The target is a MerR-family DNA-binding transcriptional regulator from Actinomycetes. Its binding site is a mostly helical surface that mixes nonpolar and charged side chains.

Target sequence: MTGLLSIGEFATVTHLSVKTLRHYHEAGLLTPERVDPHSGYRYYSADQIPTAQVIRRFRDLDMPVPEVRRLLAADVGDRGALIADHLALLQRRLAATSEAVGTLQRLLEPAPRPLDVVYRHEPAAG

Starting nanobody (VHH) sequence: QVQLVESGGGLVQPGGSLRLSCAASGFTFRSYLMNWYRQVPGQGLEWVTSILSGGLTFYADSVKGRFTVSRDNPKSTVSLQMNSLKPEDTGVYYCMANKLLVPGSGHWGQGTQVTVSS

A model of the two together, with the target as the first chain:
Amino acid sequence: MTGLLSIGEFATVTHLSVKTLRHYHEAGLLTPERVDPHSGYRYYSADQIPTAQVIRRFRDLDMPVPEVRRLLAADVGDRGALIADHLALLQRRLAATSEAVGTLQRLLEPAPRPLDVVYRHEPAAG
Amino acid sequence: QVQLVESGGGLVQPGGSLRLSCAASGFTFRSYLMNWYRQVPGQGLEWVTSILSGGLTFYADSVKGRFTVSRDNPKSTVSLQMNSLKPEDTGVYYCMANKLLVPGSGHWGQGTQVTVSS
């Protein structure tokens, strides 16, 4: 399977933008199979589609580009630790978000009404 | 030398099931992403599914919920369980192994025919 895809064609089949693919090339995360030495055009192969999908999954989990690159470059035995590190980060963010939600909820609760005190001081019309 | 040998293809009626297998040799299997592609006559090569050595799986939208990929690292095999088959699933299914950050690293099998037809 030797066909090459332009960056536009590869973007379409991988559901990534051309801008994202250029960024991944510059970051060393996903390198085109060929860059034309005269024109500079980027060409990808169909055998790179799975790599793009793997990258997209970890990016969807909020893993930064440098960390995804580190994860993909690591020996299989080391990947578990890198994934665990990212899980721990997300768990800390979840805890912080839960605390922020609680604080906002308390700010939306009505203050105790001094009206109970005011109503008790006024003569009942009835 | 590197070899990938697919098996398990055949003729099946719509709604049926098949299990494909790919036996790998000649490389450190657990360090490769394992992939299934298919080629429908008159169309281009379509990515179907991938699986990392740790078991994390990826599926094309067209097969999610119907296909299940698995791998057995000690035996150097990857399998594709295909359920609820449709005529649109007809094609030659290829096993492919690649390294994630190495362009052109793909090793391809010779393919196995899957035909879904009444």

Residues are numbered sequentially along each chain, without an antibody numbering scheme. All structures are computed, and every outcome comes from comparing modelled interface scores rather than from measurement. Each mutant is built on and compared with the baseline, the best design so far.

What does F58D/P103S do? Binder Phe58 in CDR2 rests against target Gln53, Val54 and Arg57, while Pro103 in CDR3 only grazes the target around Glu33.

Prediction: Predicted affinity is about the same, and the starting design remains the baseline. Asp58 keeps target Gln53 and Arg57 but loses Val54, and binder Leu56 now meets Arg57. A negative charge near that arginine may offset the lost ring.

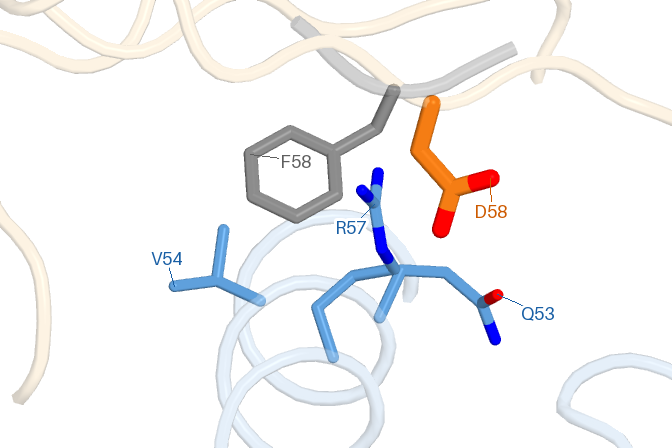
F58D beside target Gln53, Val54 and Arg57, with the old side chain gray, the new one orange and target residues blue. Dashes in these pictures mark polar contacts in a single prediction; the discussion ignores those that don't recur across predictions.

How does L33Y/F58M compare? Binder Leu33 in CDR1 contacts target Pro50 and Val54, next to the patch covered by binder Phe58.

Prediction: Predicted binding is far weaker. The mutant cannot be placed reliably on the target, so no contacts explain the loss, and neither substitution can be singled out.

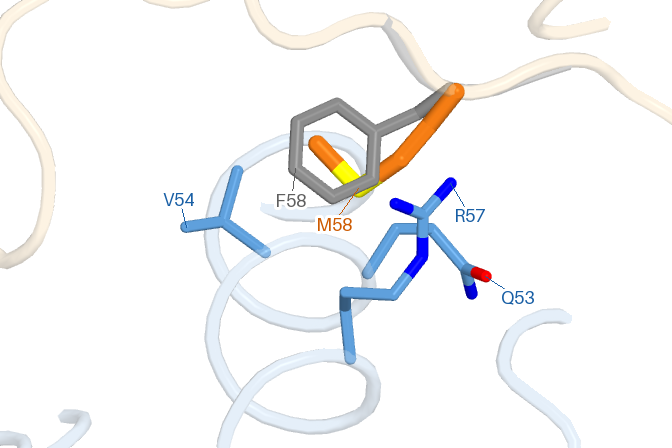
F58M laid onto the baseline pose, with target Gln53, Val54 and Arg57.

What follows from F58Q/K99N? Binder Phe58 lies against target Gln53, Val54 and Arg57, whereas Lys99 in CDR3 has no consistent partner.

Prediction: This mutant is far inferior by the score. Its placement is also uncertain. Losing the aromatic ring may contribute, but the earlier Asp58 mutant tolerates that loss, so the cause remains open.

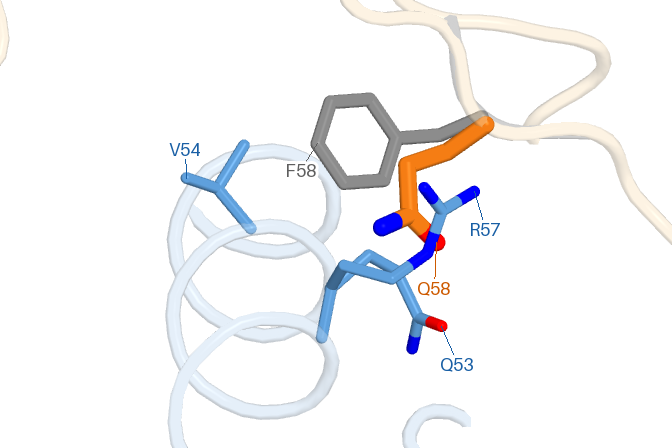
F58Q superimposed on the baseline pose, with target Gln53, Val54 and Arg57.

Binder Ser53 in CDR2 contacts target Val76, and Gly106 in CDR3 just brushes target Asp47. What is the effect of S53G/G106A?

Prediction: Predicted affinity rises, and this mutant becomes the baseline. Ala106 now sits against target Asp47, while Gly53 keeps only a faint contact with Val76. The added methyl group may fill a small gap, or glycine may let CDR2 bend more comfortably.

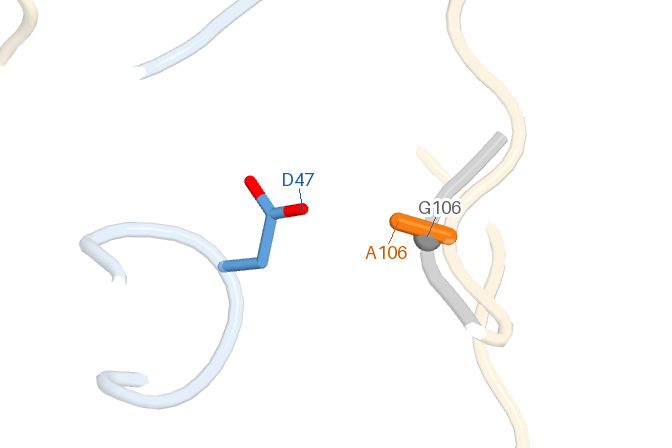
G106A with target Asp47.

In CDR1, binder Phe29 makes no lasting target contact, while Leu33 touches target Pro50 and Val54. How does F29I/L33T fare?

Prediction: Predicted binding is stronger, and both substitutions join the baseline. Neither new residue steadily touches the target, but the interface shifts. Binder Trp47 gains target Arg57, binder Leu56 gains Ile83, and binder Phe58 trades Gln53 for the target's own Phe58. Binder Thr57 loses its backbone hydrogen bond to Arg57, and binder Leu100 leaves Leu72. The benefit is probably indirect, perhaps because smaller CDR1 side chains let the neighbouring loops settle differently.

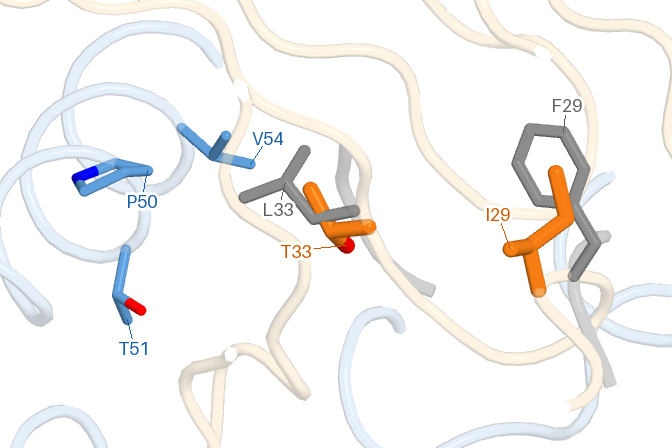
L33T and F29I with target Pro50, Thr51 and Val54.

What about S50T/G54E in CDR2? Binder Ser50 skims target Pro50 and Val54, and binder Gly54 skims target Val76 and Arg79.

Prediction: Predicted affinity is essentially unchanged, so the baseline stays. Thr50 contacts target Pro50, and Glu54 forms a salt bridge with target Arg79. Losses elsewhere may cancel these gains: binder Trp47 and Leu56 release target Arg57 and Ile83, respectively, and binder Asn98 loses a hydrogen bond to the backbone of target Asp47.

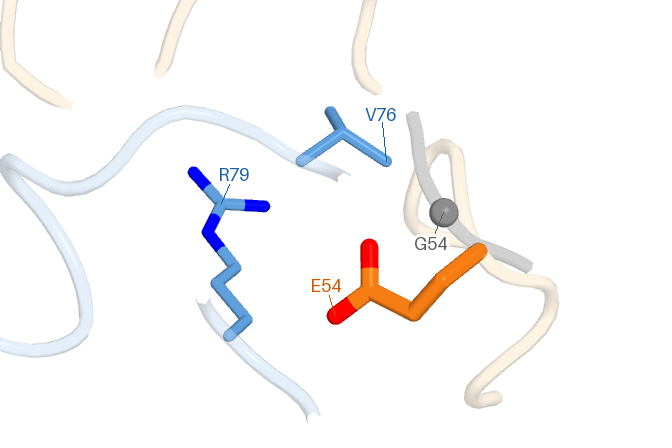
G54E with target Val76 and Arg79.

In CDR3, binder Leu100 contacts target Pro50, Thr51 and Val54, with a hydrogen bond from its backbone to Thr51. Binder Pro103 lightly touches target Thr31, Glu33 and Gln48. What happens with L100W/P103R?

Prediction: Predicted affinity falls. Trp100 reaches target Leu72 and Arg79 but gives up Pro50 and the Thr51 bond, while Arg103 hydrogen-bonds to the backbone of target Glu33. The bulky indole may displace the loop, although the arginine could share responsibility.

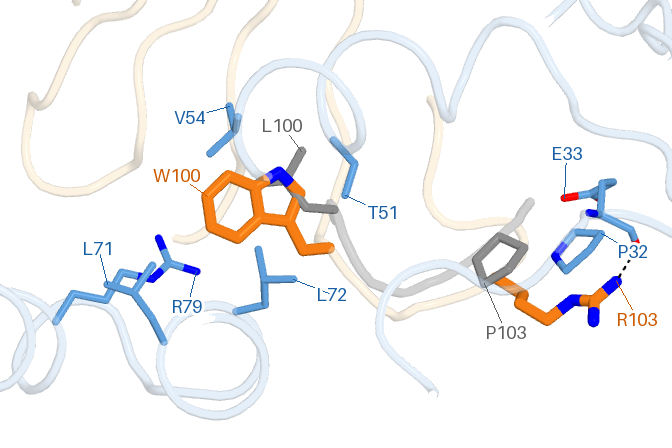
L100W and P103R with target Pro32, Glu33, Thr51, Val54, Leu71, Leu72 and Arg79.

Where does L100F/L101V stand? Binder Leu100 covers target Pro50, Thr51 and Val54, and its neighbour Leu101 rests on target Leu72 and Ala73.

Prediction: By the score it is roughly level with the baseline, which is kept. Phe100 touches target Thr51, Val54, Leu72 and Arg79, Val101 retains both partners, and binder Asn98 loses its bond to target Asp47. Both positions remain hydrophobic, which may be why the exchange is tolerated.

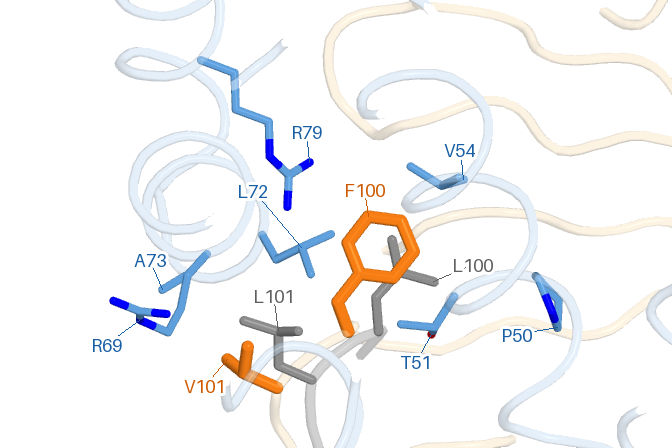
L100F and L101V with target Pro50, Thr51, Val54, Arg69, Leu72, Ala73 and Arg79.

Binder Leu101 lies against target Leu72 and Ala73, and binder Ala106 against target Asp47. What does L101F/A106N bring?

Prediction: Predicted affinity is much lower. Phe101 keeps target Leu72 but exchanges Ala73 for Leu29 and Thr51. Asn106 hydrogen-bonds to target Asp47, which loses its contact with binder Met96 and its bond with binder Asn98. Binder Trp47 also leaves target Pro50. The two larger side chains may pry apart a close fit.

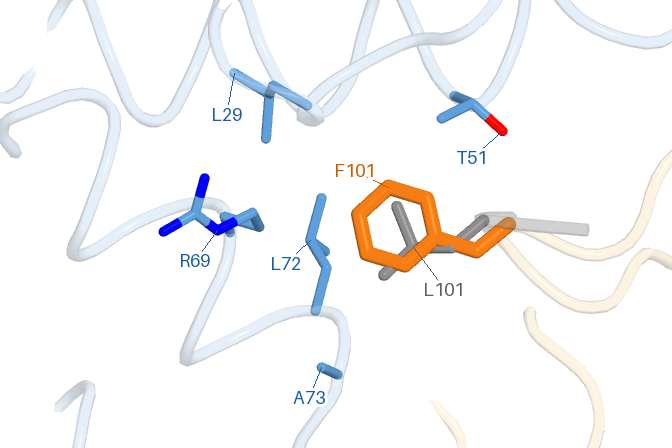
L101F with target Leu29, Thr51, Arg69, Leu72 and Ala73.

How does CDR2 respond to S50G/L52F? Binder Ser50 has glancing contact with target Pro50 and Val54, as binder Leu52 does with target Val54, Leu72 and Arg79.

Prediction: Much weaker binding is predicted. Phe52 presses against target Val54, Phe58 and Leu71, Gly50 has no regular partner, and binder Trp47 loses target Arg57. The ring may act as a wedge, or glycine may loosen the base of the loop.

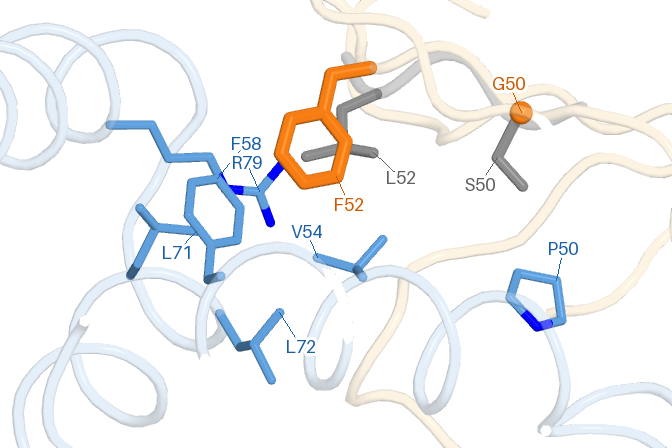
L52F and S50G with target Pro50, Val54, Phe58, Leu71, Leu72 and Arg79.

Binder Phe58 contacts target Val54, Arg57 and Phe58, and the backbone of binder Tyr59 hydrogen-bonds to that arginine. Binder Leu100 sits on target Pro50, Thr51 and Val54. What results from F58L/Y59R/L100I?

Prediction: Predicted affinity falls sharply. Leu58 no longer reaches target Phe58, and Arg59 loses the backbone bond. Ile100 gains target Leu72 but loses Pro50 and the Thr51 bond, and binder Asn98 loses its bond to target Asp47. A loosened grip around target Arg57 and Phe58 is a plausible cause.

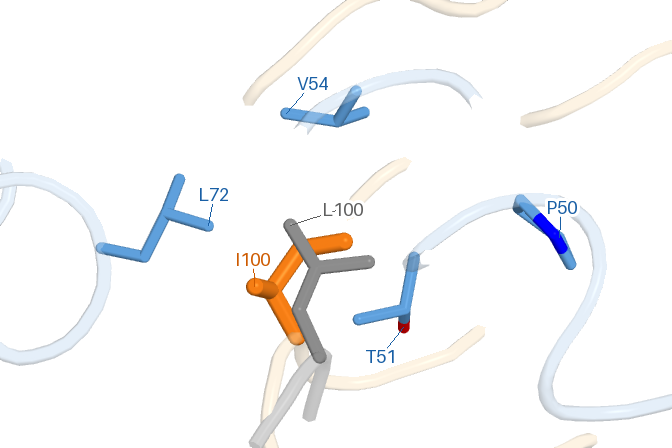
L100I with target Pro50, Thr51, Val54 and Leu72.

What is expected of G54K/L100N? Binder Gly54 hardly reaches target Val76 and Arg79, while binder Leu100 engages target Pro50, Thr51 and Val54.

Prediction: By the score, this pair is greatly inferior. Lys54 finds no stable partner, Asn100 only brushes target Leu72 and Arg79, and binder Trp47 loses target Arg57. A polar amide probably suits the largely nonpolar patch poorly, and target Arg79 may repel the lysine.

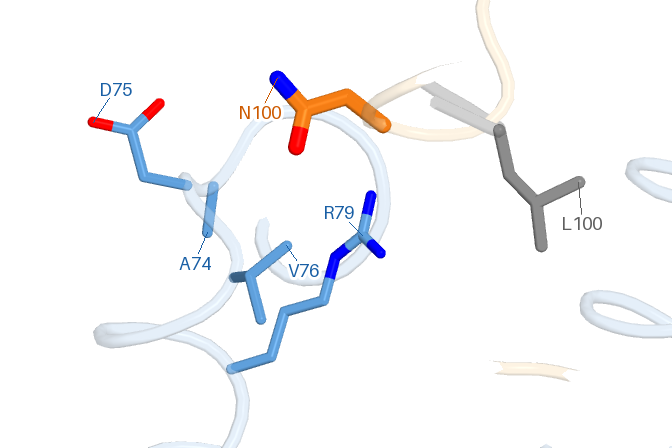
L100N with target Ala74, Asp75, Val76 and Arg79, the old binder laid onto the new pose.

With binder Gly54 at the fringe of target Val76 and Arg79, and binder Phe58 against target Val54, Arg57 and Phe58, how does G54A/F58D perform?

Prediction: Predicted binding is far weaker, and no dependable arrangement of the complex emerges. The earlier Asp58 mutant holds level, so the ring may matter more now that it meets target Phe58. Ala54 could also be responsible.

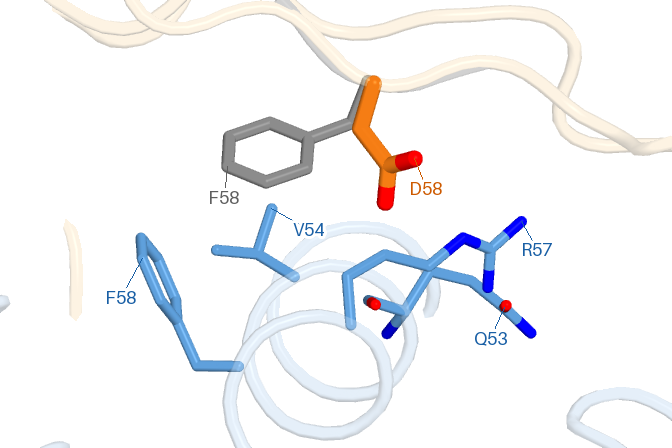
F58D overlaid on the baseline pose, with target Gln53, Val54, Arg57 and Phe58.

What does Y59N/L100F/L101P change? Binder Tyr59 bonds through its backbone to target Arg57, binder Leu100 meets target Pro50, Thr51 and Val54, and binder Leu101 meets target Leu72 and Ala73.

Prediction: There is a large fall in predicted affinity. Asn59 keeps the backbone bond, and Phe100 has the same partners as in the tolerated L100F/L101V mutant. Pro101 trades target Ala73 for Thr51. In the binder framework, Trp108 loses both its contact and its hydrogen bond with target Asp47, and Trp47 loses target Arg57. Proline may distort CDR3 by restricting its backbone, though its effect is not isolated.

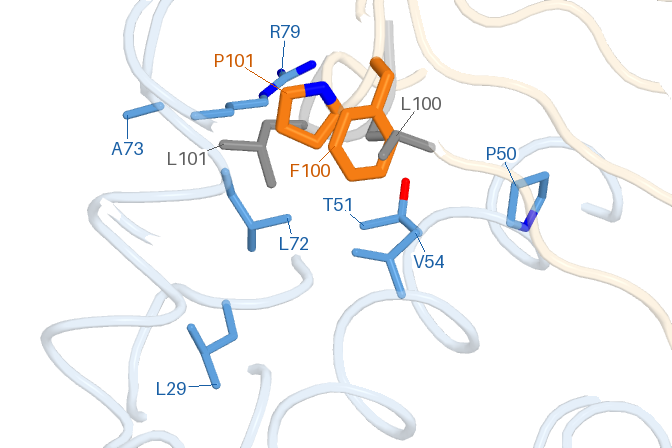
L100F and L101P with target Leu29, Pro50, Thr51, Val54, Leu72, Ala73 and Arg79.

Binder Arg30 in CDR1 has no persistent partner, Leu56 in CDR2 touches target Ile83, and Leu100 in CDR3 touches target Pro50, Thr51 and Val54. How does R30Y/L56F/L100V compare?

Prediction: Predicted affinity is higher, and all three substitutions are carried forward. Tyr30 reaches target Val76, Phe56 spreads across target Arg79, Gly80 and Ile83, and Val100 shifts to target Leu72. Binder Leu52 now contacts target Val54, and the Gly53 backbone hydrogen-bonds to target Arg79, although binder Asn98 loses its bond to Asp47. Broader aromatic coverage of the target from Val76 to Ile83 probably outweighs the losses, but the individual contributions are unknown.

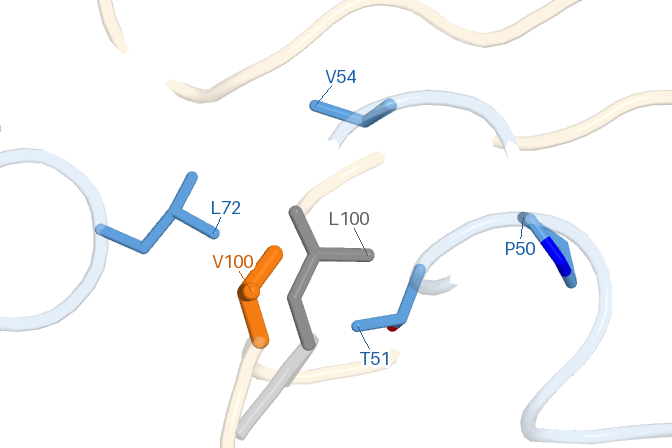
L100V with target Pro50, Thr51, Val54 and Leu72.

The best design overall is F29I/R30Y/L33T/S53G/L56F/L100V/G106A. Its predicted binding is far stronger than that of the starting design, and its interface is modelled with confidence.

Final sequence: QVQLVESGGGLVQPGGSLRLSCAASGFTIYSYTMNWYRQVPGQGLEWVTSILGGGFTFYADSVKGRFTVSRDNPKSTVSLQMNSLKPEDTGVYYCMANKVLVPGSAHWGQGTQVTVSS

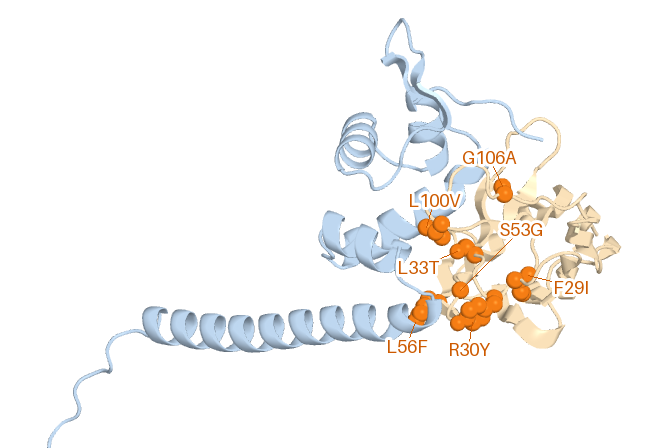
The final complex, with the target pale blue, the binder pale orange and side chains that differ from the start as orange spheres.

Against this target, the predictions favor a broad, largely hydrophobic binding face. Binder Asn35, Tyr37, Trp47, Met96 and Trp108 hold the target helix from Ala46 to Arg57, helped by a small alanine at 106. Aromatic side chains at binder positions 30 and 56 cover the target from Val76 to Ile83, while phenylalanine at 58 meets target Val54, Arg57 and Phe58. Aliphatic side chains at binder positions 100 and 101 suit the patch around target Leu72, and the backbones of binder Gly53 and Tyr59 hydrogen-bond to target Arg79 and Arg57, respectively. Binder Ile29 and Thr33, as a pair, appear to help indirectly.

Because the substitutions come in groups, the warnings are tentative. The predictions disfavor mutants that remove the ring at binder position 58 once it meets target Phe58, or that carry Tyr33, Gly50 with Phe52, Trp100, Asn100, Pro101, or Phe101 with Asn106. They also give no advantage to the mutants that add a side-chain salt bridge or hydrogen bond at the expense of existing packing.